# Reshaping a minibinder against a cupin domain

A histidine on a loop, flanked by a glutamate and a serine, marks the binding site on the target, a cupin type-2 domain-containing protein. Nearby, β-strands present a mix of hydrophobic and polar side chains. The 63-residue binder meets this site mainly through its helix and fourth strand.

Target sequence: MKENTLPAAQALVLHELITPTEHGIASRVLARTDGGNVTLFAFDQGQGLSEHSAPYDALVMVLEGELLLTIGGEPVVAQPGTLVRMPANIPHAVDAQQSSRMLLTMLKTLKAQ

Starting binder: NNNDERRPIRIIVDGRAVDGTLVREGDSKVVYFEPGPKVRTPATSSDAFIRRQARMILKQDIE

In silico complex, binder last:
Amino acid sequence: MKENTLPAAQALVLHELITPTEHGIASRVLARTDGGNVTLFAFDQGQGLSEHSAPYDALVMVLEGELLLTIGGEPVVAQPGTLVRMPANIPHAVDAQQSSRMLLTMLKTLKAQ
Amino acid sequence: NNNDERRPIRIIVDGRAVDGTLVREGDSKVVYFEPGPKVRTPATSSDAFIRRQARMILKQDIE
Repeated sequence: MKENTLPAAQALVLHELITPTEHGIASRVLARTDGGNVTLFAFDQGQGLSEHSAPYDALVMVLEGELLLTIGGEPVVAQPGTLVRMPANIPHAVDAQQSSRMLLTMLKTLKAQ
Repeated sequence: NNNDERRPIRIIVDGRAVDGTLVREGDSKVVYFEPGPKVRTPATSSDAFIRRQARMILKQDIE
């Protein structure tokens, strides 16, 4: 069974690629390579990801709703259509006071050949 | 003798087990994955809450 592979050469409606979970968070990895990944998230009202850090740079593109991103202790309120960078190894948390969606891009360091 | 300060914890992500170490650090609980993310939750967090948070965070990191 083929999974996590998006069809090529098609304009896809992001809202249709993921089904929200009541009282929870839904996520779907849209693409993954050795260089990183792109993941779609849908947060129900009141949901969030606890503070965490990872050894990768991350970019959050807010698609719907509003997200409070706490990055290194600094609160950032992000609106749809905005992009927020979360540097590698800096702790961050995500909180959705209302139903929200984001596209997360994680960038991994590749060895040059 | 502070066994509840550090203990193994197992997270199931997409049918695969990912092992980490749960450590009490002051008013927080932190789960370390090697390699991988570090996940911090309040010290009062249940194992179920911790596992749910770690699973969501790990899902994007696996493979």

All structures and outcomes here are computed predictions, untested by experiment. Each step makes one or two replacements in the parent sequence, the best design so far, and is ranked against it.

## Ile57→Thr + Ile62→Asp

What follows from the polar replacements Ile57→Thr + Ile62→Asp?

The design ranks far worse, with no reliable pose. In the parent sequence, helix residue Ile57 rests against target His52, while loop residue Ile62 grazes target Arg32. Losing hydrophobic bulk beside the histidine may hurt, but either replacement could be responsible.

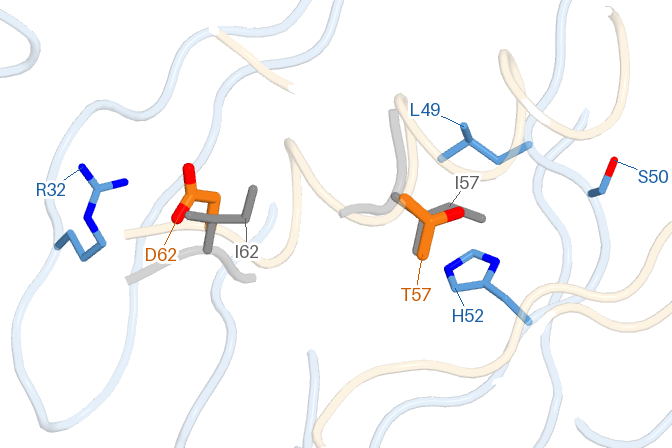
Ile57→Thr + Ile62→Asp overlaid on the earlier pose, with old side chains gray, new ones orange, and target residues, including Arg32 and His52, blue. Only one of the repeated predictions is pictured each time, with dashes for its possible hydrogen bonds; some don't hold up in repeat predictions, and the text doesn't count them.

## Phe49→Leu + Met56→Lys

How does the helix take Phe49→Leu + Met56→Lys?

It yields a far worse design that cannot be placed confidently. Binder Phe49 only brushes target Ser50, whereas Met56 lies against target Ile25 and Leu49. A charge on that hydrophobic patch is the likelier problem, though neither change is tested alone.

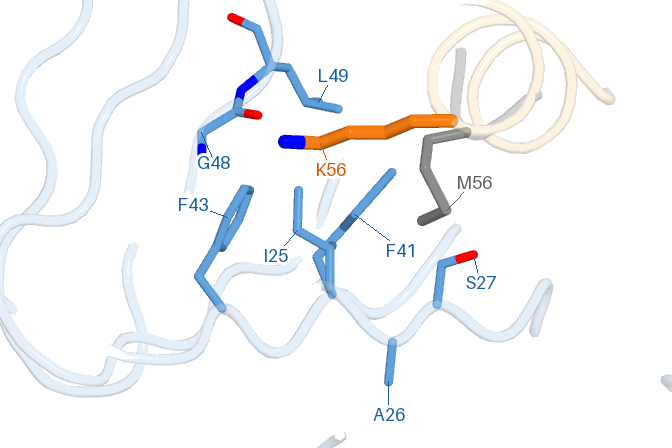
Met56→Lys overlaid on the earlier pose, near target Ile25, Phe41 and Leu49.

## Ile57→Met

What does Ile57→Met, another hydrophobic side chain, do?

The variant ranks far worse, and its pose is uncertain. Unbranched, flexible methionine replaces the isoleucine against target His52, suggesting that shape matters here as well as hydrophobicity.

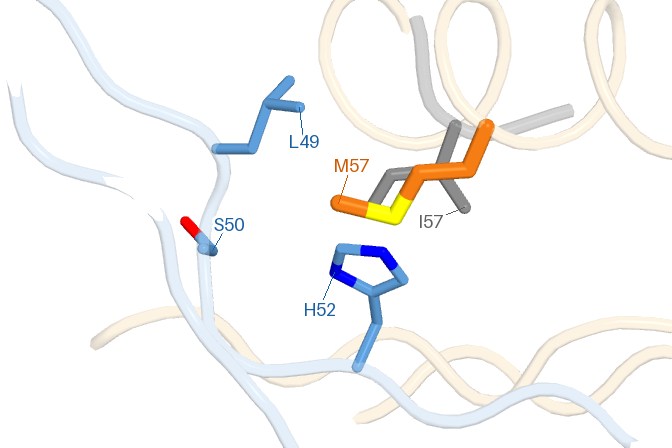
Ile57→Met beside target Leu49, Ser50 and His52.

## Lys59→Arg + Glu63→Gln

Where does Lys59→Arg + Glu63→Gln rank?

It ranks better and becomes the parent sequence. On the helix, Lys59 hydrogen-bonds to the backbone of target Ser27; Arg59 bonds to that serine too, and through its own backbone to target Arg32. The binder's terminal residue loosens against Arg32, and its Asp61 stops packing against target Tyr56. Arginine's extra hydrogen-bond donors may help, but the credit cannot be divided.

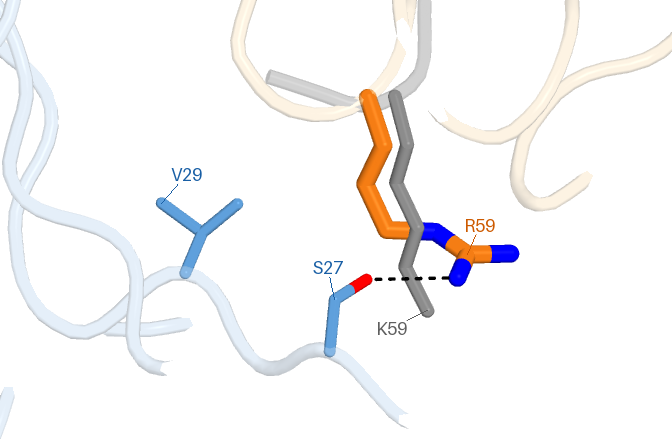
Lys59→Arg beside target Ser27 and Val29.

## Pro37→Ser + Gln53→Tyr

How does Pro37→Ser + Gln53→Tyr fare?

Far worse, with no dependable pose. Strand residue Pro37 skims target Ser53 and Ala54, while helix residue Gln53 hydrogen-bonds to the backbone of target Gly48 and Ser50. A bulky tyrosine probably cannot reproduce the amide's bonds, although the serine may also contribute.

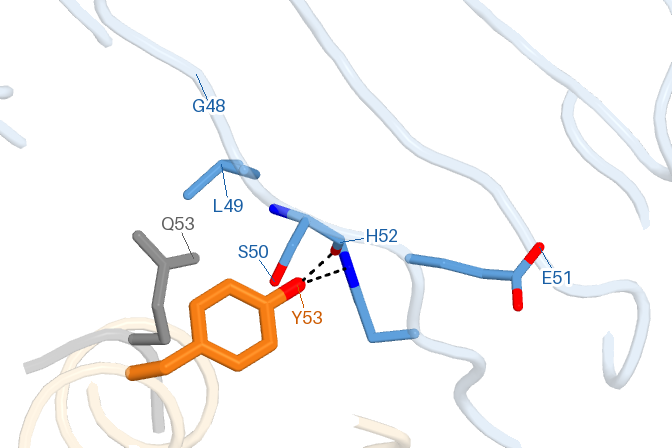
Gln53→Tyr beside target Gly48, Leu49 and Ser50.

## Arg59→Phe

What happens when Arg59→Phe puts a ring on the helix?

The design ranks worse. Phenylalanine lies against target Ser27, Arg28 and Val29, but the hydrogen bonds to Ser27 and Arg32 disappear. Packing apparently does not repay that loss.

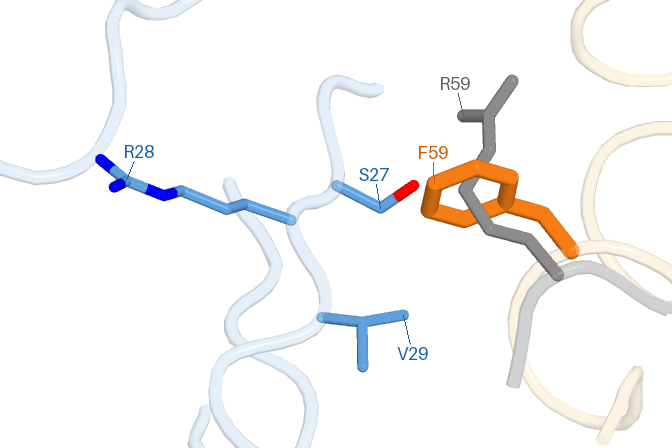
Arg59→Phe beside target Ser27, Arg28 and Val29.

## Phe49→Met + Gln63→Glu

Which way does Phe49→Met + Gln63→Glu move the ranking?

The pair ranks worse. Binder position 49 loses its faint contact with target Ser50, and Glu63 only grazes target Arg32. Binder Arg16 also ceases to sit near that like charge, which should help, so the contacts do not explain the result.

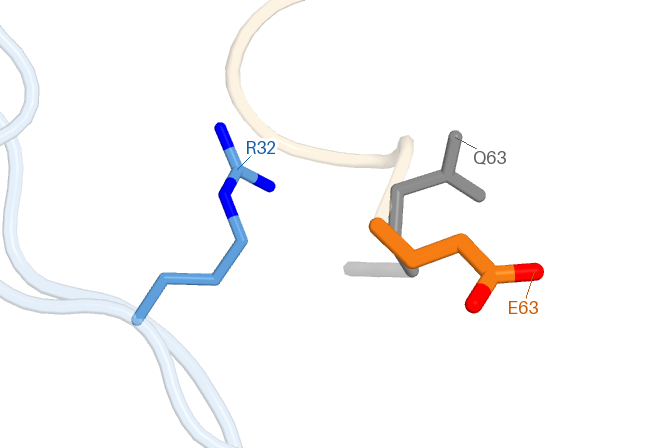
Gln63→Glu beside target Arg32.

## Lys38→Glu

What comes of reversing a strand charge with Lys38→Glu?

A far worse ranking, and no trustworthy pose. Binder Lys38 pairs with target Ser53 backbone to backbone, which glutamate could also do. Repulsion from target Glu51 is conceivable, but no contact shows it.

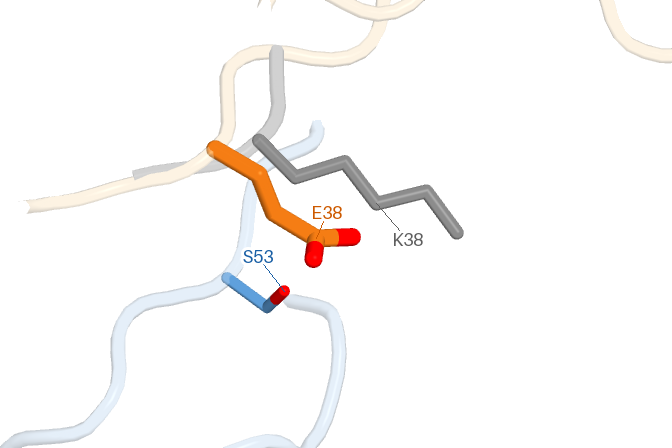
Lys38→Glu beside target Ser53.

## Val39→Leu + Gln53→Ser

How does Val39→Leu + Gln53→Ser compare?

It ranks far worse and has no convincing placement. Strand residue Val39 sits against target His52, where leucine might crowd. Serine is probably too short for Gln53's bonds to target Gly48 and Ser50. Either could account for the drop.

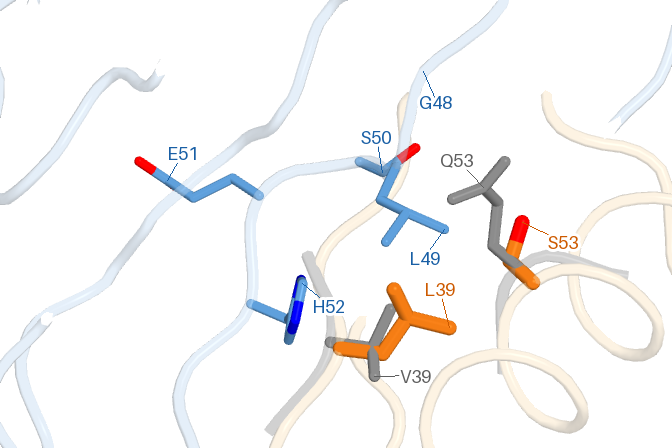
Val39→Leu + Gln53→Ser beside target Gly48, Ser50 and His52.

## Lys38→Ile + Asp61→Ala

What does removing two charges through Lys38→Ile + Asp61→Ala do?

The result ranks better, and both replacements carry forward. Ile38 keeps the backbone bond with target Ser53. On the helix, Ala61 trades a backbone bond to target Arg32 for light contact with Tyr56 and Met106, and Arg59 settles against target Val29. Isoleucine suits strands and alanine suits helices, so either may steady the binder.

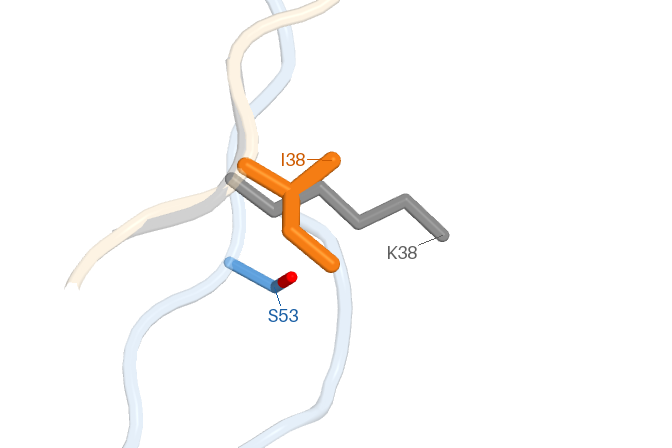
Lys38→Ile beside target Ser53.

## Arg40→Lys + Ile62→Leu

Where does the conservative pair Arg40→Lys + Ile62→Leu land?

It ranks worse. Strand position 40 retains its packing and backbone pairing with target Glu51, and loop position 62 its backbone bond to target Arg32. These unchanged contacts leave the decline unexplained.

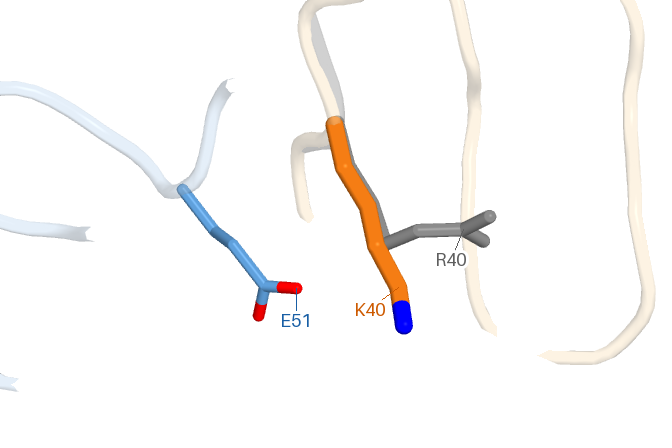
Arg40→Lys beside target Glu51.

## Pro37→Asn + Gln60→Thr

What is the effect of Pro37→Asn + Gln60→Thr?

The ranking is far worse and the pose unresolved. Binder Pro37 has little contact to lose, but helix residue Gln60 lies against target Phe41, Leu104 and Met106. Threonine's β-branch may suit the helix poorly, though its effect is not isolated.

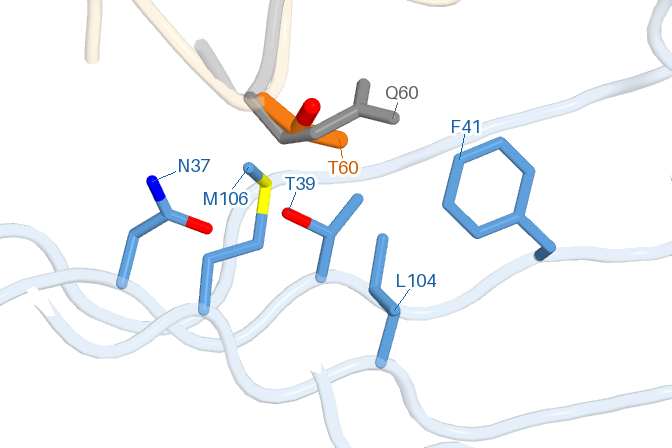
Gln60→Thr overlaid on the earlier pose, near target Phe41, Leu104 and Met106.

## Pro37→Val

How does Pro37→Val perform alone?

It ranks better and joins the parent sequence. Valine packs against target Ala54, which proline only skims, although binder Val39 eases away from target His52. The new packing and valine's preference for strands are both plausible causes.

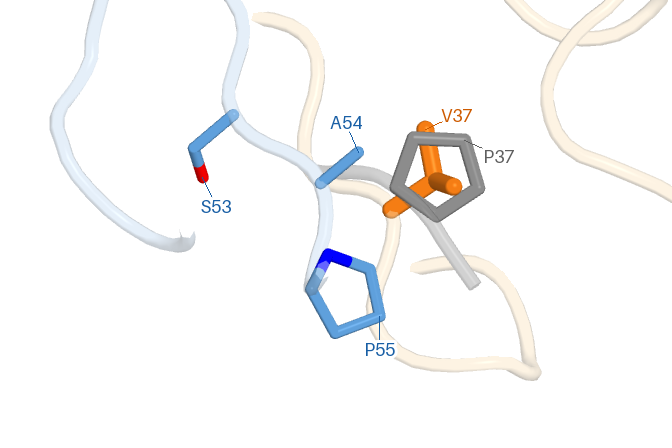
Pro37→Val beside target Ser53, Ala54 and Pro55.

## Gln60→Ala

What happens when Gln60→Ala shortens a helix side chain?

The design ranks better, and alanine stays. It keeps the backbone bond to target Asn37 and the contact with Phe41, exchanging Leu104 and Met106 for Thr39. Binder Met56 now packs against target Ser27, Ala61 against target Met106, and Asp14 forms a salt bridge with target Arg32. Removing a long polar group from this largely hydrophobic surface may let the helix sit closer.

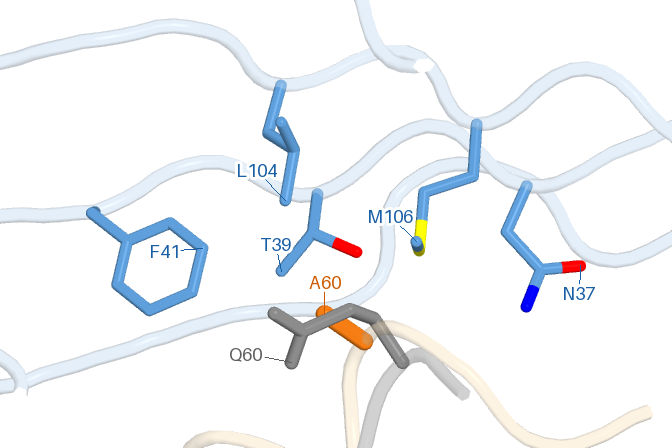
Gln60→Ala beside target Asn37, Thr39 and Phe41.

## Val39→Lys + Arg40→Lys

How do the adjacent lysines of Val39→Lys + Arg40→Lys rank?

Worse than the parent sequence. Lys39 adds hydrogen bonds to target Ser50 and Glu51, where valine makes little contact. However, position 40 loses its salt bridge and packing with Glu51, and binder Gln53 stops packing against Ser50. The losses seem to outweigh the gains.

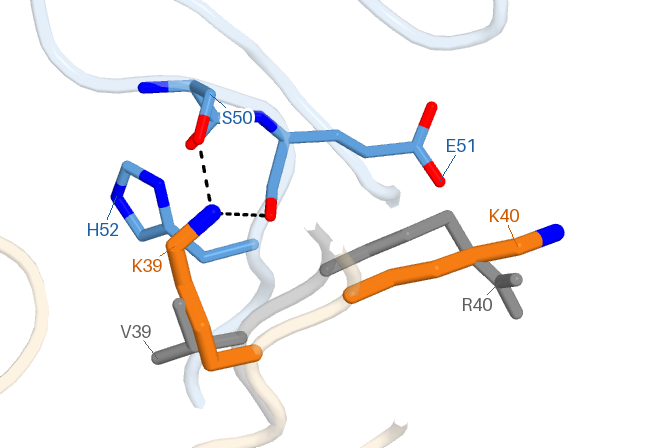
Val39→Lys + Arg40→Lys beside target Ser50, Glu51 and His52.

## Ile38→Tyr + Ala61→Asn

What do the larger side chains of Ile38→Tyr + Ala61→Asn bring?

They rank far worse together. Tyr38 adds packing against target Ser53, but Asn61 loses alanine's close fit with target Met106 and its backbone bond to Lys108. Binder Asp14's salt bridge and Ile62's bond to target Asn37 also vanish. This suggests a disturbed helix end, without clearing the tyrosine.

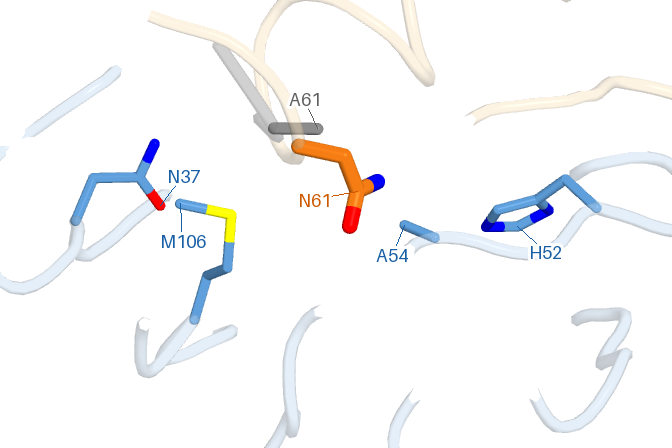
Ala61→Asn beside target Asn37, Ala54 and Met106.

## Pro35→Leu + Ile38→Leu

How does Pro35→Leu + Ile38→Leu turn out?

It ranks about the same, so the parent sequence stands. Loop position 35 still only brushes target Pro55, Leu38 preserves the backbone bond with target Ser53, and Ile62 gains packing against target Arg32. Neither new side chain appears to engage the target much.

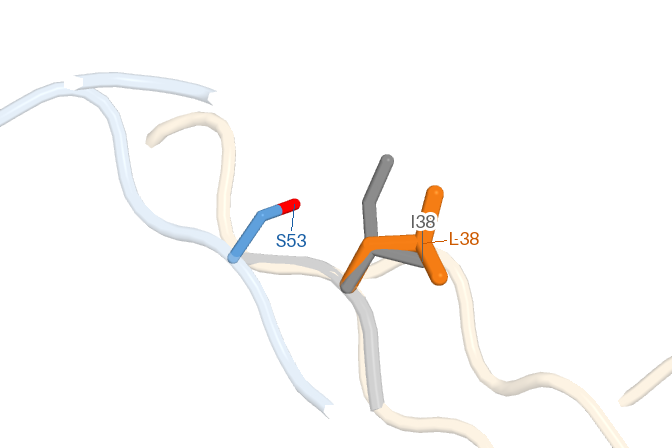
Ile38→Leu beside target Ser53.

## Asn2→Lys + Ile38→Arg

What does the added positive charge of Asn2→Lys + Ile38→Arg change?

The ranking stays roughly level, and neither replacement is kept. Loop position 2 has no lasting target contact either way. Arg38 maintains the backbone bond with target Ser53, which may explain the tolerance, though binder Asp14 loses its salt bridge.

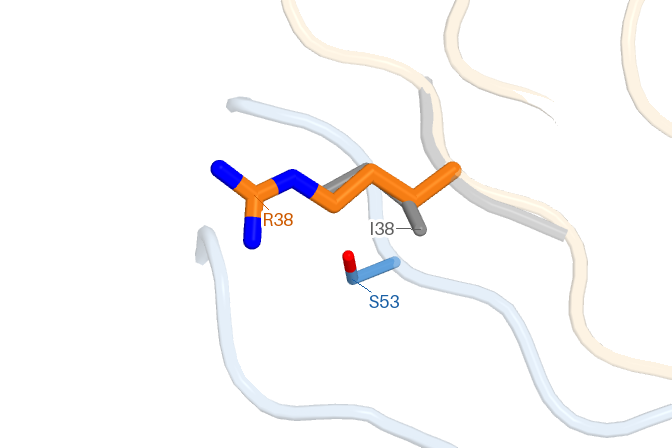
Ile38→Arg beside target Ser53.

## Arg40→Asn + Arg59→Trp

What results from Arg40→Asn + Arg59→Trp?

The variant ranks far worse and adopts a different pose. Position 40 leaves target Glu51 to pair with the backbone of Ser27 and Val29, formerly contacted by binder Arg59, while Trp59 merely grazes target Ser50. One or both arginines probably help orient the binder.

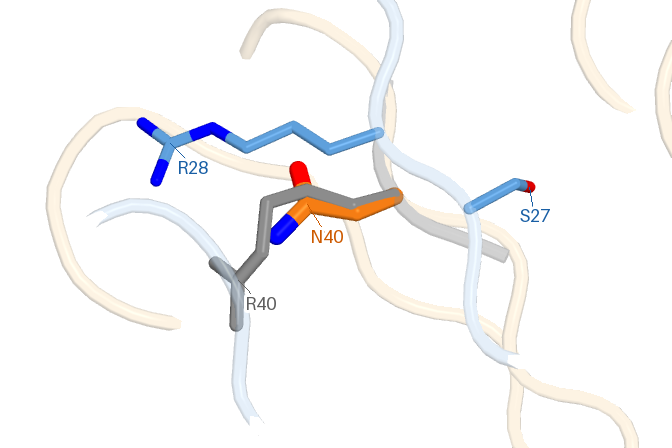
Arg40→Asn near target Ser27 and Arg28, with the old binder overlaid on the new pose.

## The resulting design

The best design comes from the Gln60→Ala step and also carries Pro37→Val + Lys38→Ile + Lys59→Arg + Asp61→Ala + Glu63→Gln. It ranks far better than the start, with a confidently predicted interface.

Final binder: NNNDERRPIRIIVDGRAVDGTLVREGDSKVVYFEPGVIVRTPATSSDAFIRRQARMILRAAIQ

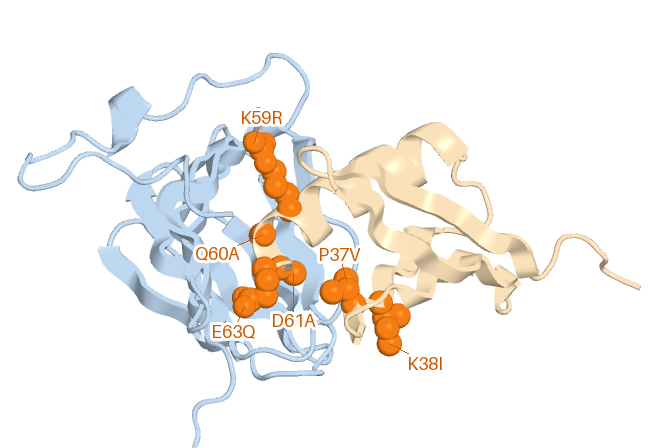
The final complex, with the target pale blue, the binder pale orange, and side chains that differ from the start as orange spheres.

## What this target wants

Along the binder's strand, the predictions favor backbone pairing with target Glu51 and Ser53, valine at 37 against Ala54, and arginine at 40 for a salt bridge to Glu51. Position 38 appears to accept isoleucine, leucine or arginine, but glutamate is best avoided.

On the helix, they favor Gln53 for bonds to the target backbone, Met56 on the hydrophobic patch, branched Ile57 against target His52, and Arg59 bonded to target Ser27. Small alanines suit positions 60 and 61, facing target Phe41 and Met106. The evidence for positions 40, 53, 56 and 61 comes only from paired replacements.

The predictions disfavor methionine at 57 and phenylalanine at 59. Less certainly, they also argue against charge at 56, replacing Gln53 or Arg40, and larger polar side chains at 60 and 61.